Mutating an antibody Fv against a bacterial acetyltransferase

The target is [ribosomal protein bS18]-alanine N-acetyltransferase from Betaproteobacteria.

Target sequence: MSPADIDAVCVAEAALHPSPWTRGNFTDALLAGYDAYVMRQATGDLVAYGLVMQGVEEAELLNLSVLKKYQRQGFGALLCEHLIHRAKCRGALRMFLEVRAGNVAGRTLYQRLGFAEIGQRRGYYLNSDDQKEDAIVMAKTI

Starting Fv, with each chain numbered sequentially: VH: QVQLVQSGAEVKKPGASVKVSCKASGYFSKLTPVHWVRQAPGQGLEWIGEFRPKYGTANYNEKFKSKATMTVDTSTNTAYMELSSLRSEDTAVYYCASPDIYSRGNQLHYWGQGTLVTVSS VL: DIQMTQSPSSLSASVGDRVTITCSASSSVNYVYWYQQKPGKAPKLLIYDNNKLASGVPSRFSGSGSGTDYTFTISSLQPEDIATYYCQQDSSNPYTFGQGTKVEIK

Backbone model:
């Protein structure tokens, strides 16, 4: 992911998530040197994007998103496996992520990729002003 | 194995501002919220709010919403709390604290050493 | 705001005594946490989710309760347990603490 990708990523983020990352969040991630990756078709169409923060022996998958017209085609698994491999090459021994409790597709994907539920933060997500949603924390040894 | 290291003590005059820092050892997790708690001399603990680094959003105690501003500098992996329009009753030790990544609730497992802010004329 | 009222506000007991501290919420809460704070130090989590012992915390510490009434117990007071103890709720913003209970050795 480069600065040239941010416009397309922000449009996709706003369409995909109830609480989207801001342009500032994405630009800060690039400036901080996070592993930010985009997947595009040969035509240039944005397919998916993901971000990983690398700690000392741990990595955090901060965002993994597949554009709606490309969902359910294995691109999420492909991108996630790629990001796991890159984090492992950088010395991470575990990867953590956080997913909305109601995001069944995301949780199923991560379970298939070997992530296990290790915790849950009560009321972490503020969806609309009139409801809260728990976060499920998952981890994988890599 | 998270250590939270805070900035040193501050002495300020009424009306001034102060910015307290909180840095995690190794890296600053984006998946755990950072809480701020104060303790006036000889008094109990008072929750100020929590900051969620992944989204850059805060959940303030309404009492402190106009007093405190919580931020994170991603490039330095440091959380900050700025207190504005200081008054003598703002004299307290200010702690940062966080749950661990395995926590299900807002139990504060890790604590900084505290930063004394003294407001006097 | 949910207010957390601890009782007693202070107590003095002998080594080996059973110590009981109560925390009463002004309205029903789901989860209460207990912290120990020694003079000049940051608080330390002892009990989470009403009755669960934090890692590395001695088994003489315990918690119980539900709704509005919560209890923290030291089964056999030790000299190193001299501290102020706080309860906290996280069911409603702000995540209020009790006023504290100071525990001393006779």
């Amino acid at each position: 992911m480069s600065p040239a990708d941010i416009d397309a990523v922000c449009v996709a983020e706003a369409a995909l998530h109830p609480s989207p990352w801001t342009r500032g969040n994405f630009t800060d991630a690039l400036l901080a040197g996070y592993d930010a990756y985009v997947m595009r078709q040969a035509t240039g169409d944005l397919v998916a994007y993901g971000l990983v923060m690398q700690g000392v022996e741990e990595a955090e998958l901060l965002n993994l998103s597949v554009l709606k017209k490309y969902q359910r085609q294995g691109f999420g698994a492909l991108l996630c496996e790629h990001l796991i491999h890159r984090a492992k090459c950088r010395g991470a021994l575990r990867m953590f992520l956080e997913v909305r409790a109601g995001n069944v597709a995301g949780r199923t994907l991560y379970q298939r990729l070997g992530f296990a539920e290790i915790g849950q933060r009560r009321g972490y997500y503020l969806n609309s002003d009139d409801q809260k949603e728990d976060a499920i924390v998952m981890a994988k040894t890599i | 194995q998270v250590q939270l290291v805070q900035s040193g003590a501050e002495v300020k005059k009424p009306g001034a501002s102060v910015k307290v820092s909180c840095k995690a050892s190794g890296y600053f997790s984006k998946l755990t919220p950072v809480h701020w708690v104060r303790q006036a001399p000889g008094q109990g603990l008072e929750w100020i709010g929590e900051f969620r680094p992944k989204y850059g959003t805060a959940n303030y105690n309404e009492k402190f919403k106009s007093k405190a501003t919580m931020t994170v500098d991603t490039s330095t992996n440091t959380a900050y709390m700025e207190l504005s329009s200081l008054r003598s009753e703002d004299t307290a030790v200010y702690y940062c604290a966080s749950p661990d990544i395995y926590s299900r609730g807002n139990q504060l497992h890790y604590w900084g050493q505290g930063t004394l802010v003294t407001v006097s004329s | 705001d949910i207010q957390m009222t601890q009782s007693p506000s202070s107590l003095s007991a002998s080594v080996g005594d059973r110590v009981t501290i109560t925390c009463s919420a002004s309205s029903s809460v789901n989860y209460v946490y207990w912290y120990q704070q020694k003079p000049g130090k940051a608080p330390k989590l002892l009990i989470y989710d009403n009755n669960k012992l934090a890692s590395g915390v001695p088994s003489r510490f315990s918690g119980s309760g539900s709704g509005t009434d919560y209890t923290f117990t030291i089964s056999s007071l030790q000299p190193e347990d001299i501290a102020t103890y706080y309860c906290q709720q996280d069911s409603s913003n702000p995540y209020t603490f009790g006023q504290g209970t100071k525990v001393e050795i006779k």

Nothing here is measured in a lab: the structures and the effect of every mutation are computed predictions.

Round 1 tries heavy T32A, and predicted affinity falls relative to the starting design, our first reference. The threonine only grazes target R121, yet the alanine variant cannot be placed reliably on the target. So faint a contact does not explain the loss.

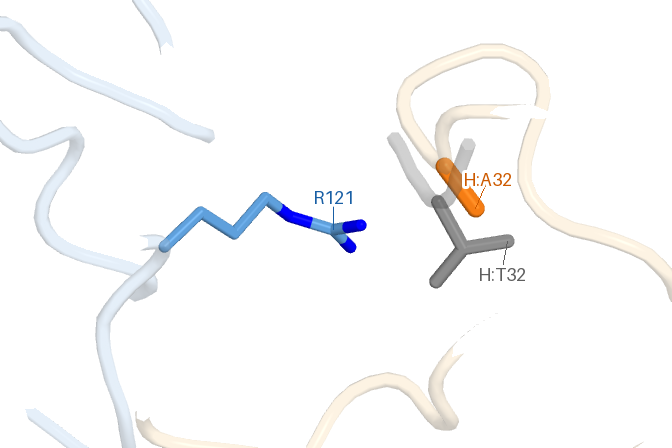
Heavy T32A beside target R121, with the old side chain in gray, the new one in orange and target residues in blue. These views use one predicted model apiece and draw its polar contacts as dashes; some don't hold up in repeat predictions, and the text doesn't count them.

In round 2, heavy I101F is expected to reduce affinity. The isoleucine, in CDR-H3, rests against target F96, while the phenylalanine's position is uncertain. Both are hydrophobic, so the difficulty may lie in the size and shape of the ring.

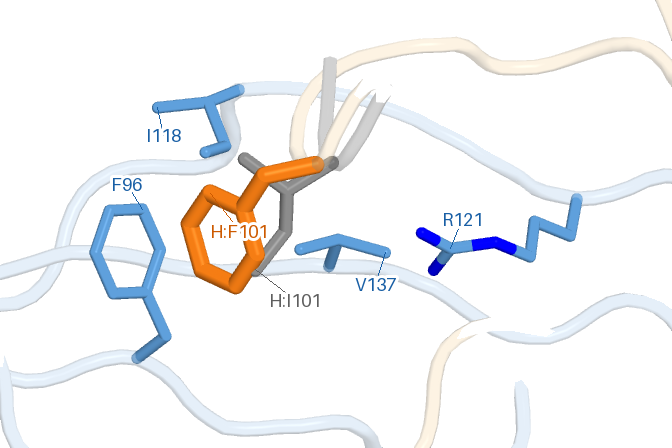
Heavy I101F, laid onto the reference pose, with target F96, I118, R121 and V137.

Round 3 makes heavy L31H, and the modelled interface deteriorates. This CDR-H1 leucine nestles against target E60, F96, L97 and E98, all on strands, and its backbone hydrogen-bonds to target R121. The variant has no dependable pose, but a flat, polar histidine plausibly fills that space less well.

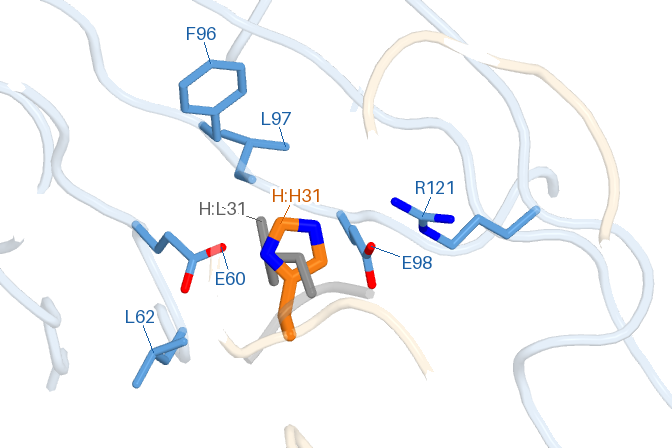
Heavy L31H among target E60, L62, F96, L97, E98 and R121.

With heavy Y102N in round 4, predicted affinity falls. The CDR-H3 tyrosine hydrogen-bonds to target R94 and lies against target I118. Asparagine can form hydrogen bonds too, but probably lacks the reach and packing surface of the ring; its own contacts are unresolved.

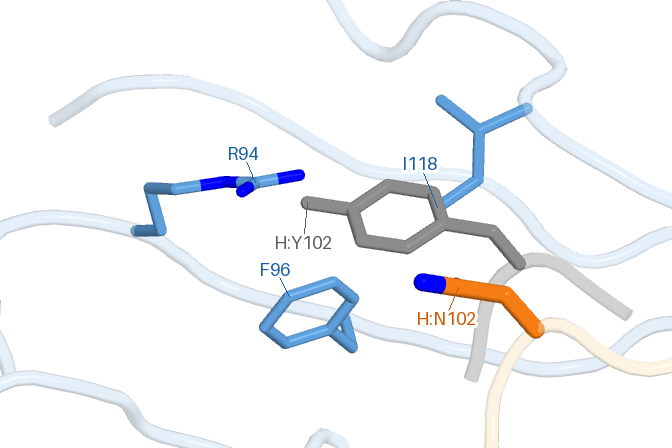
Heavy Y102N with target R94, F96 and I118.

Round 5 combines heavy S29G + heavy G105N + light D49E, which is expected to reduce affinity. In the reference, heavy S29 hydrogen-bonds to target E60, heavy G105 brushes target Q120 and R122, and light D49 forms a salt bridge with that same arginine. No clear binding arrangement emerges for the variant, and the loss cannot be assigned to one mutation.

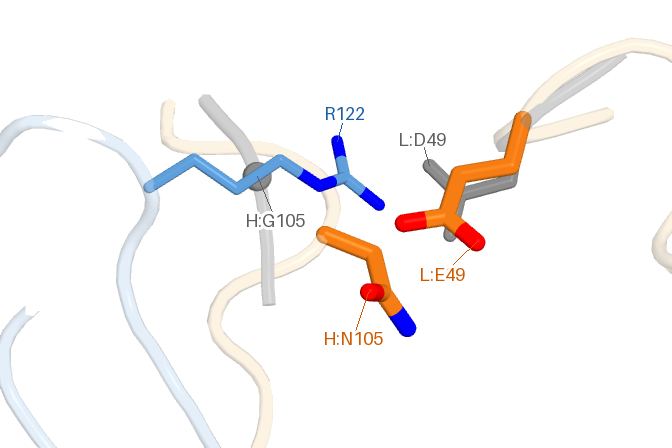
Heavy G105N and light D49E, laid onto the reference pose, near target R122.

Round 6 tests heavy L31F + heavy R52L + light Y33F, and the modelled interface deteriorates. The set enlarges the closely packed heavy L31 and removes the groups through which heavy R52 hydrogen-bonds to the backbone of target Y124 and light Y33 to target R122. Any of these could matter, and the variant's placement is too uncertain to say which.

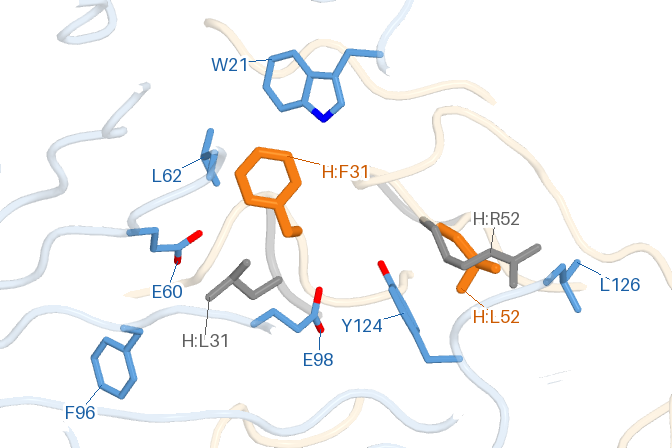
Heavy L31F and R52L with target residues including E60, F96, E98 and Y124.

Round 7 introduces heavy R52K, and predicted affinity rises. Like the arginine, this CDR-H2 lysine lies against target Y124 and hydrogen-bonds to its backbone. Elsewhere, heavy R104 now touches target R122, adding packing but bringing like charges together. The slimmer lysine may fit more easily, although the contacts do not clearly account for the gain. This variant replaces the starting design as the reference.

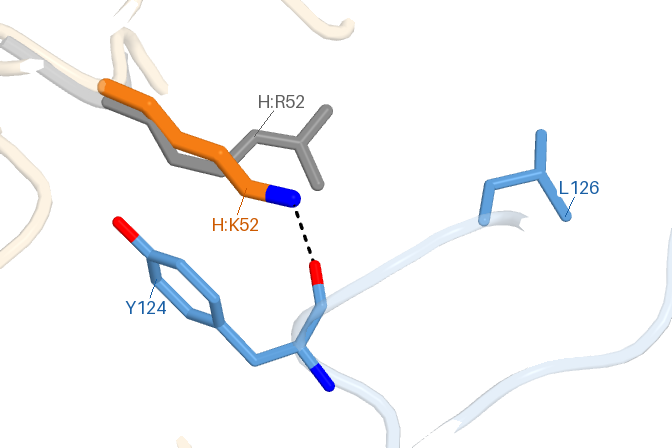
Heavy R52K next to target Y124 and L126.

In round 8, heavy Y27L + heavy L31V + heavy R104H makes predicted affinity fall sharply. Heavy Y27 lies along target G55, E58 and E60, with a hydrogen bond to E60 that a leucine side chain cannot supply. Valine shortens heavy L31, and histidine replaces an arginine that contacts target Q120 and R122. With no trustworthy pose for the variant, their separate effects remain unknown.

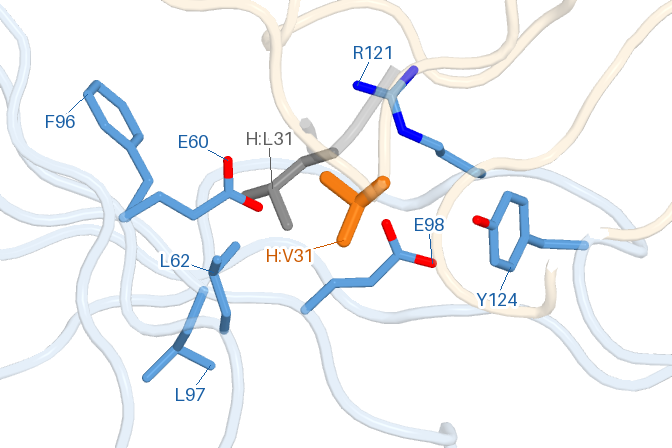
Heavy L31V with target residues including E60, F96, L97 and E98.

Round 9 tries heavy I101P, and the modelled interface deteriorates severely. In the current reference, the isoleucine touches target F96 and V137 and makes a backbone hydrogen bond to target R121. The new contacts cannot be read with confidence, but proline has no amide hydrogen and restricts the backbone, so it may disturb both loop shape and packing.

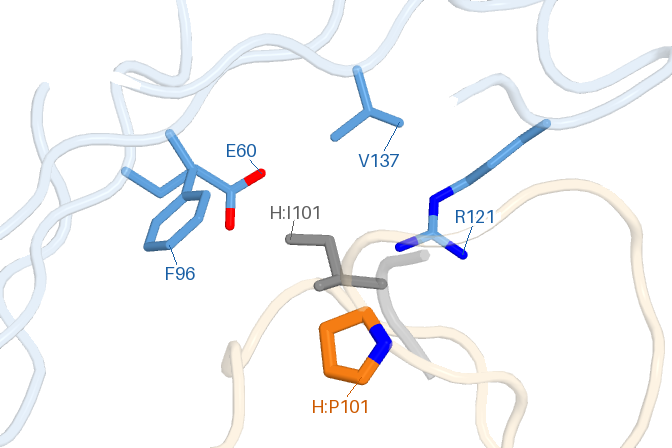
Heavy I101P with target E60, F96, R121 and V137.

Heavy R104Y, in round 10, is expected to enhance affinity greatly. The arginine sat against target Q120 and close to the positive charge of target R122. The tyrosine instead lies along the target strand from E117 to Q120, hydrogen-bonds to E117 and still makes a backbone hydrogen bond to R122. Its CDR-H3 neighbours join in: heavy S103 pairs backbone to backbone with target Q120, and heavy N106 bonds to the backbone of target R122. Relief of charge repulsion and a better fit along the strand probably both contribute. The mutation is carried forward.

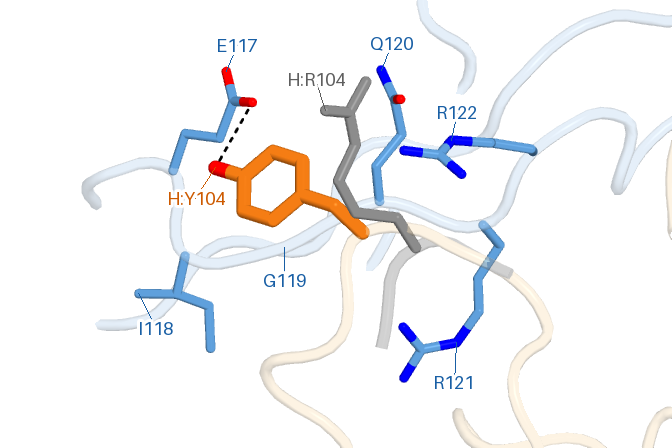
Heavy R104Y alongside target E117 through R122.

Round 11 makes heavy K30L, and predicted affinity is essentially unchanged. Leucine keeps the lysine's packing against target Y34, M53 and L62 and its backbone hydrogen bond to target E60, suggesting that the hydrocarbon part of lysine matters more than its charge. Heavy Y27 gains contact with target F96, while a few contacts disappear, including the hydrogen bond from heavy Y55 to target Y125. The reference keeps its lysine.

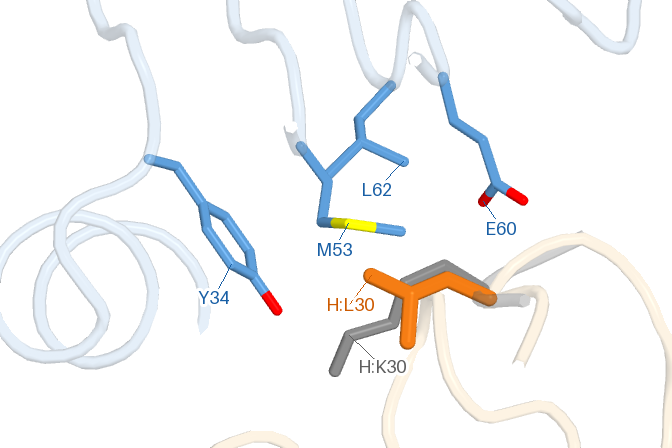
Heavy K30L with target Y34, M53, E60 and L62.

With light S91E in round 12, the modelled interface improves. The CDR-L3 serine hardly reaches target K132, whereas the glutamate hydrogen-bonds to it through its own backbone. A negative charge near that lysine may also help, although no salt bridge appears. This variant becomes the reference.

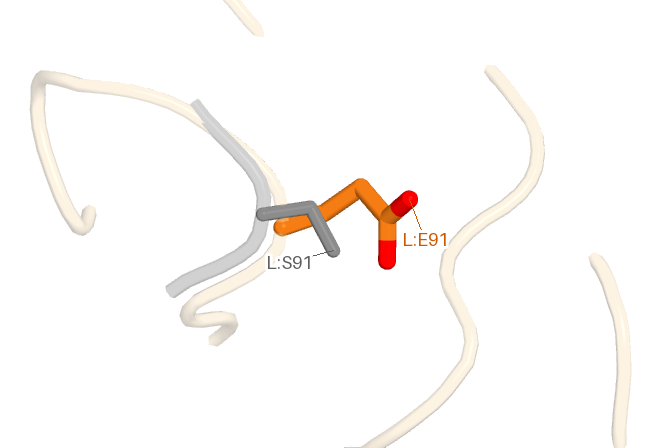
Light S91E, with no target residue near enough to be drawn.

Round 13 combines heavy L31Y + heavy K54N + heavy Y104E, and predicted affinity falls steeply. Heavy K54 packs against and hydrogen-bonds with target W21 and L62, and forms a salt bridge with target E98 that asparagine cannot make. The other mutations put a bulky ring in place of heavy L31 and an acid where heavy Y104 met target E117. Each is a plausible cause, but none is isolated and the variant has no reliable pose.

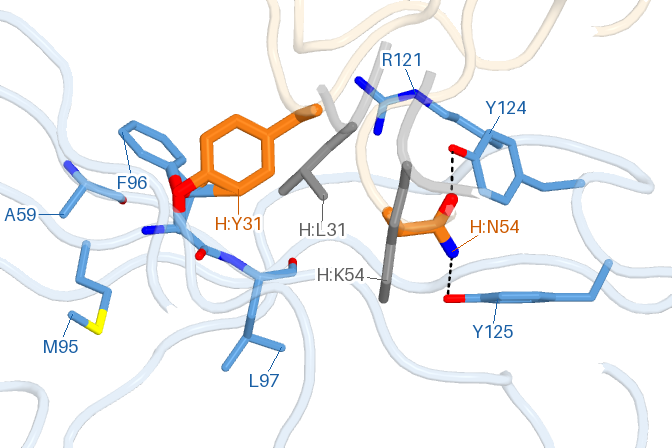
Heavy L31Y and K54N with target residues including F96, L97, R121 and Y124.

In round 14, heavy G56S leaves the modelled interface about as good as before. Glycine and serine alike only skim target N25 from CDR-H2, so the added hydroxyl seems to offer little. The mutation is not kept.

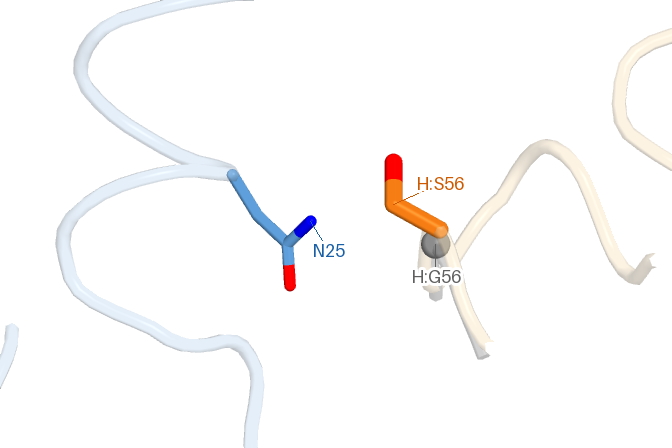
Heavy G56S near target N25.

Round 15 tests heavy K30N, which is expected to reduce affinity. Asparagine keeps the backbone hydrogen bond to target E60 and adds one from its side chain, while heavy T32 gains one to target R121. However, the packing against target Y34, M53 and L62 is gone, as is the lysine's hydrogen bond to Y34. Since leucine was tolerated here, the likely lesson is that new polar contacts do not make up for uncovering a hydrophobic patch.

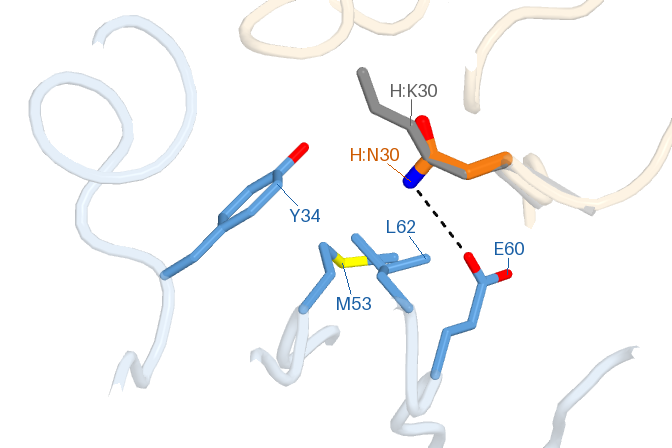
Heavy K30N with target Y34, M53, E60 and L62.

Round 16 brings heavy K30L + heavy Q107G + light Y95W, and predicted affinity rises. Leucine gives up the hydrogen bond to target Y34 but covers the same patch as lysine. The other two positions, in CDR-H3 and CDR-L3, have no lasting contact with the target before or after. New packing appears elsewhere, with heavy Y27 and Y102 against target F96 and heavy N106 against target R122. Heavy K30L alone was neutral on an earlier reference, so an indirect effect on loop shape is possible, but no single mutation can take the credit. All three enter the reference.

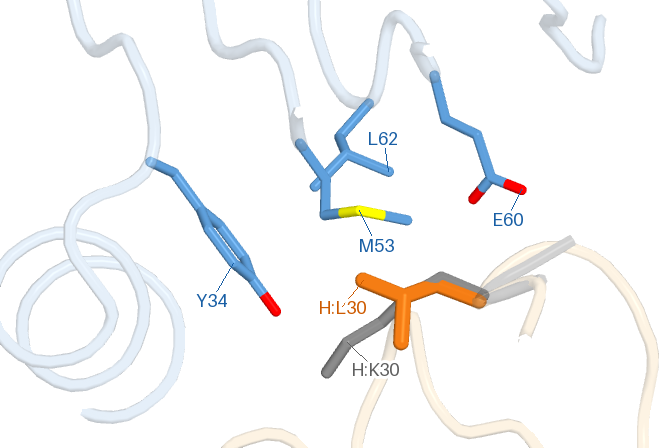
Heavy K30L amid target Y34, M53, E60 and L62.

Round 17 tries heavy K52M, and the modelled interface deteriorates markedly. The lysine rests on target Y124 and hydrogen-bonds to its backbone. Methionine is similar in length but lacks the charged amino group. Although its placement is uncertain, the result suggests that this site needs a positively charged hydrogen-bond donor, which both arginine and lysine provide. The lysine stays.

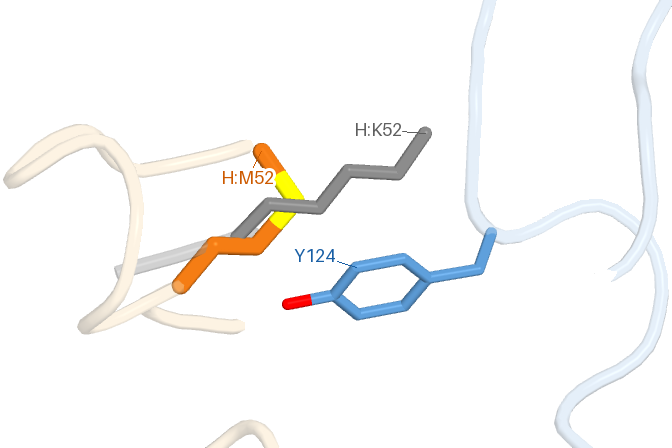
Heavy K52M beside target Y124.

The best design overall comes from round 16 and carries heavy K30L + heavy R52K + heavy R104Y + heavy Q107G + light S91E + light Y95W. Its interface is modelled with confidence, and its predicted affinity is far above that of the starting Fv.

Final design: VH: QVQLVQSGAEVKKPGASVKVSCKASGYFSLLTPVHWVRQAPGQGLEWIGEFKPKYGTANYNEKFKSKATMTVDTSTNTAYMELSSLRSEDTAVYYCASPDIYSYGNGLHYWGQGTLVTVSS VL: DIQMTQSPSSLSASVGDRVTITCSASSSVNYVYWYQQKPGKAPKLLIYDNNKLASGVPSRFSGSGSGTDYTFTISSLQPEDIATYYCQQDESNPWTFGQGTKVEIK

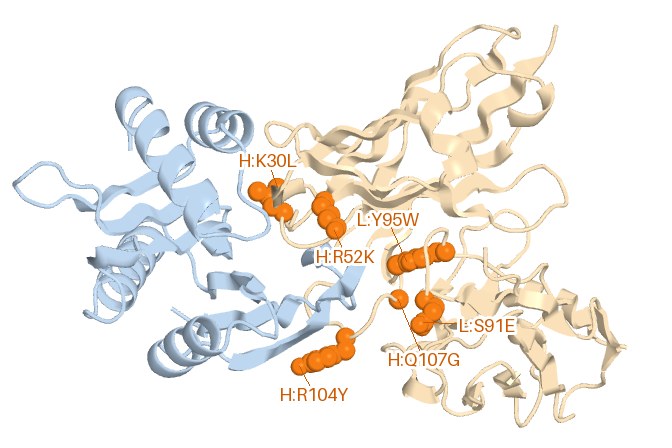
The final complex, with the target in pale blue, the binder in pale orange and side chains that differ from the start as orange spheres.

Against this target, the predictions favor aliphatic packing surrounded by well-placed polar groups. Heavy 30 suits leucine or lysine, either of which covers target Y34, M53 and L62, while heavy L31 and I101 fit against target F96. Tyrosines at heavy 27 and 102 add to that packing, and tyrosine at heavy 104, along target E117 to Q120, gives the largest predicted gain. The favored polar arrangement has heavy K52 at the backbone of target Y124, heavy K54 at target E98, light D49 and D90 around target R122, and light E91 near target K132.

The predictions argue against histidine at heavy 31, phenylalanine or proline at heavy 101, asparagine at heavy 30 or 102, alanine at heavy 32 and methionine at heavy 52. They also suggest keeping positive charge away from target R122, and treating residues with little direct contact carefully, since changing them can still shift predicted affinity.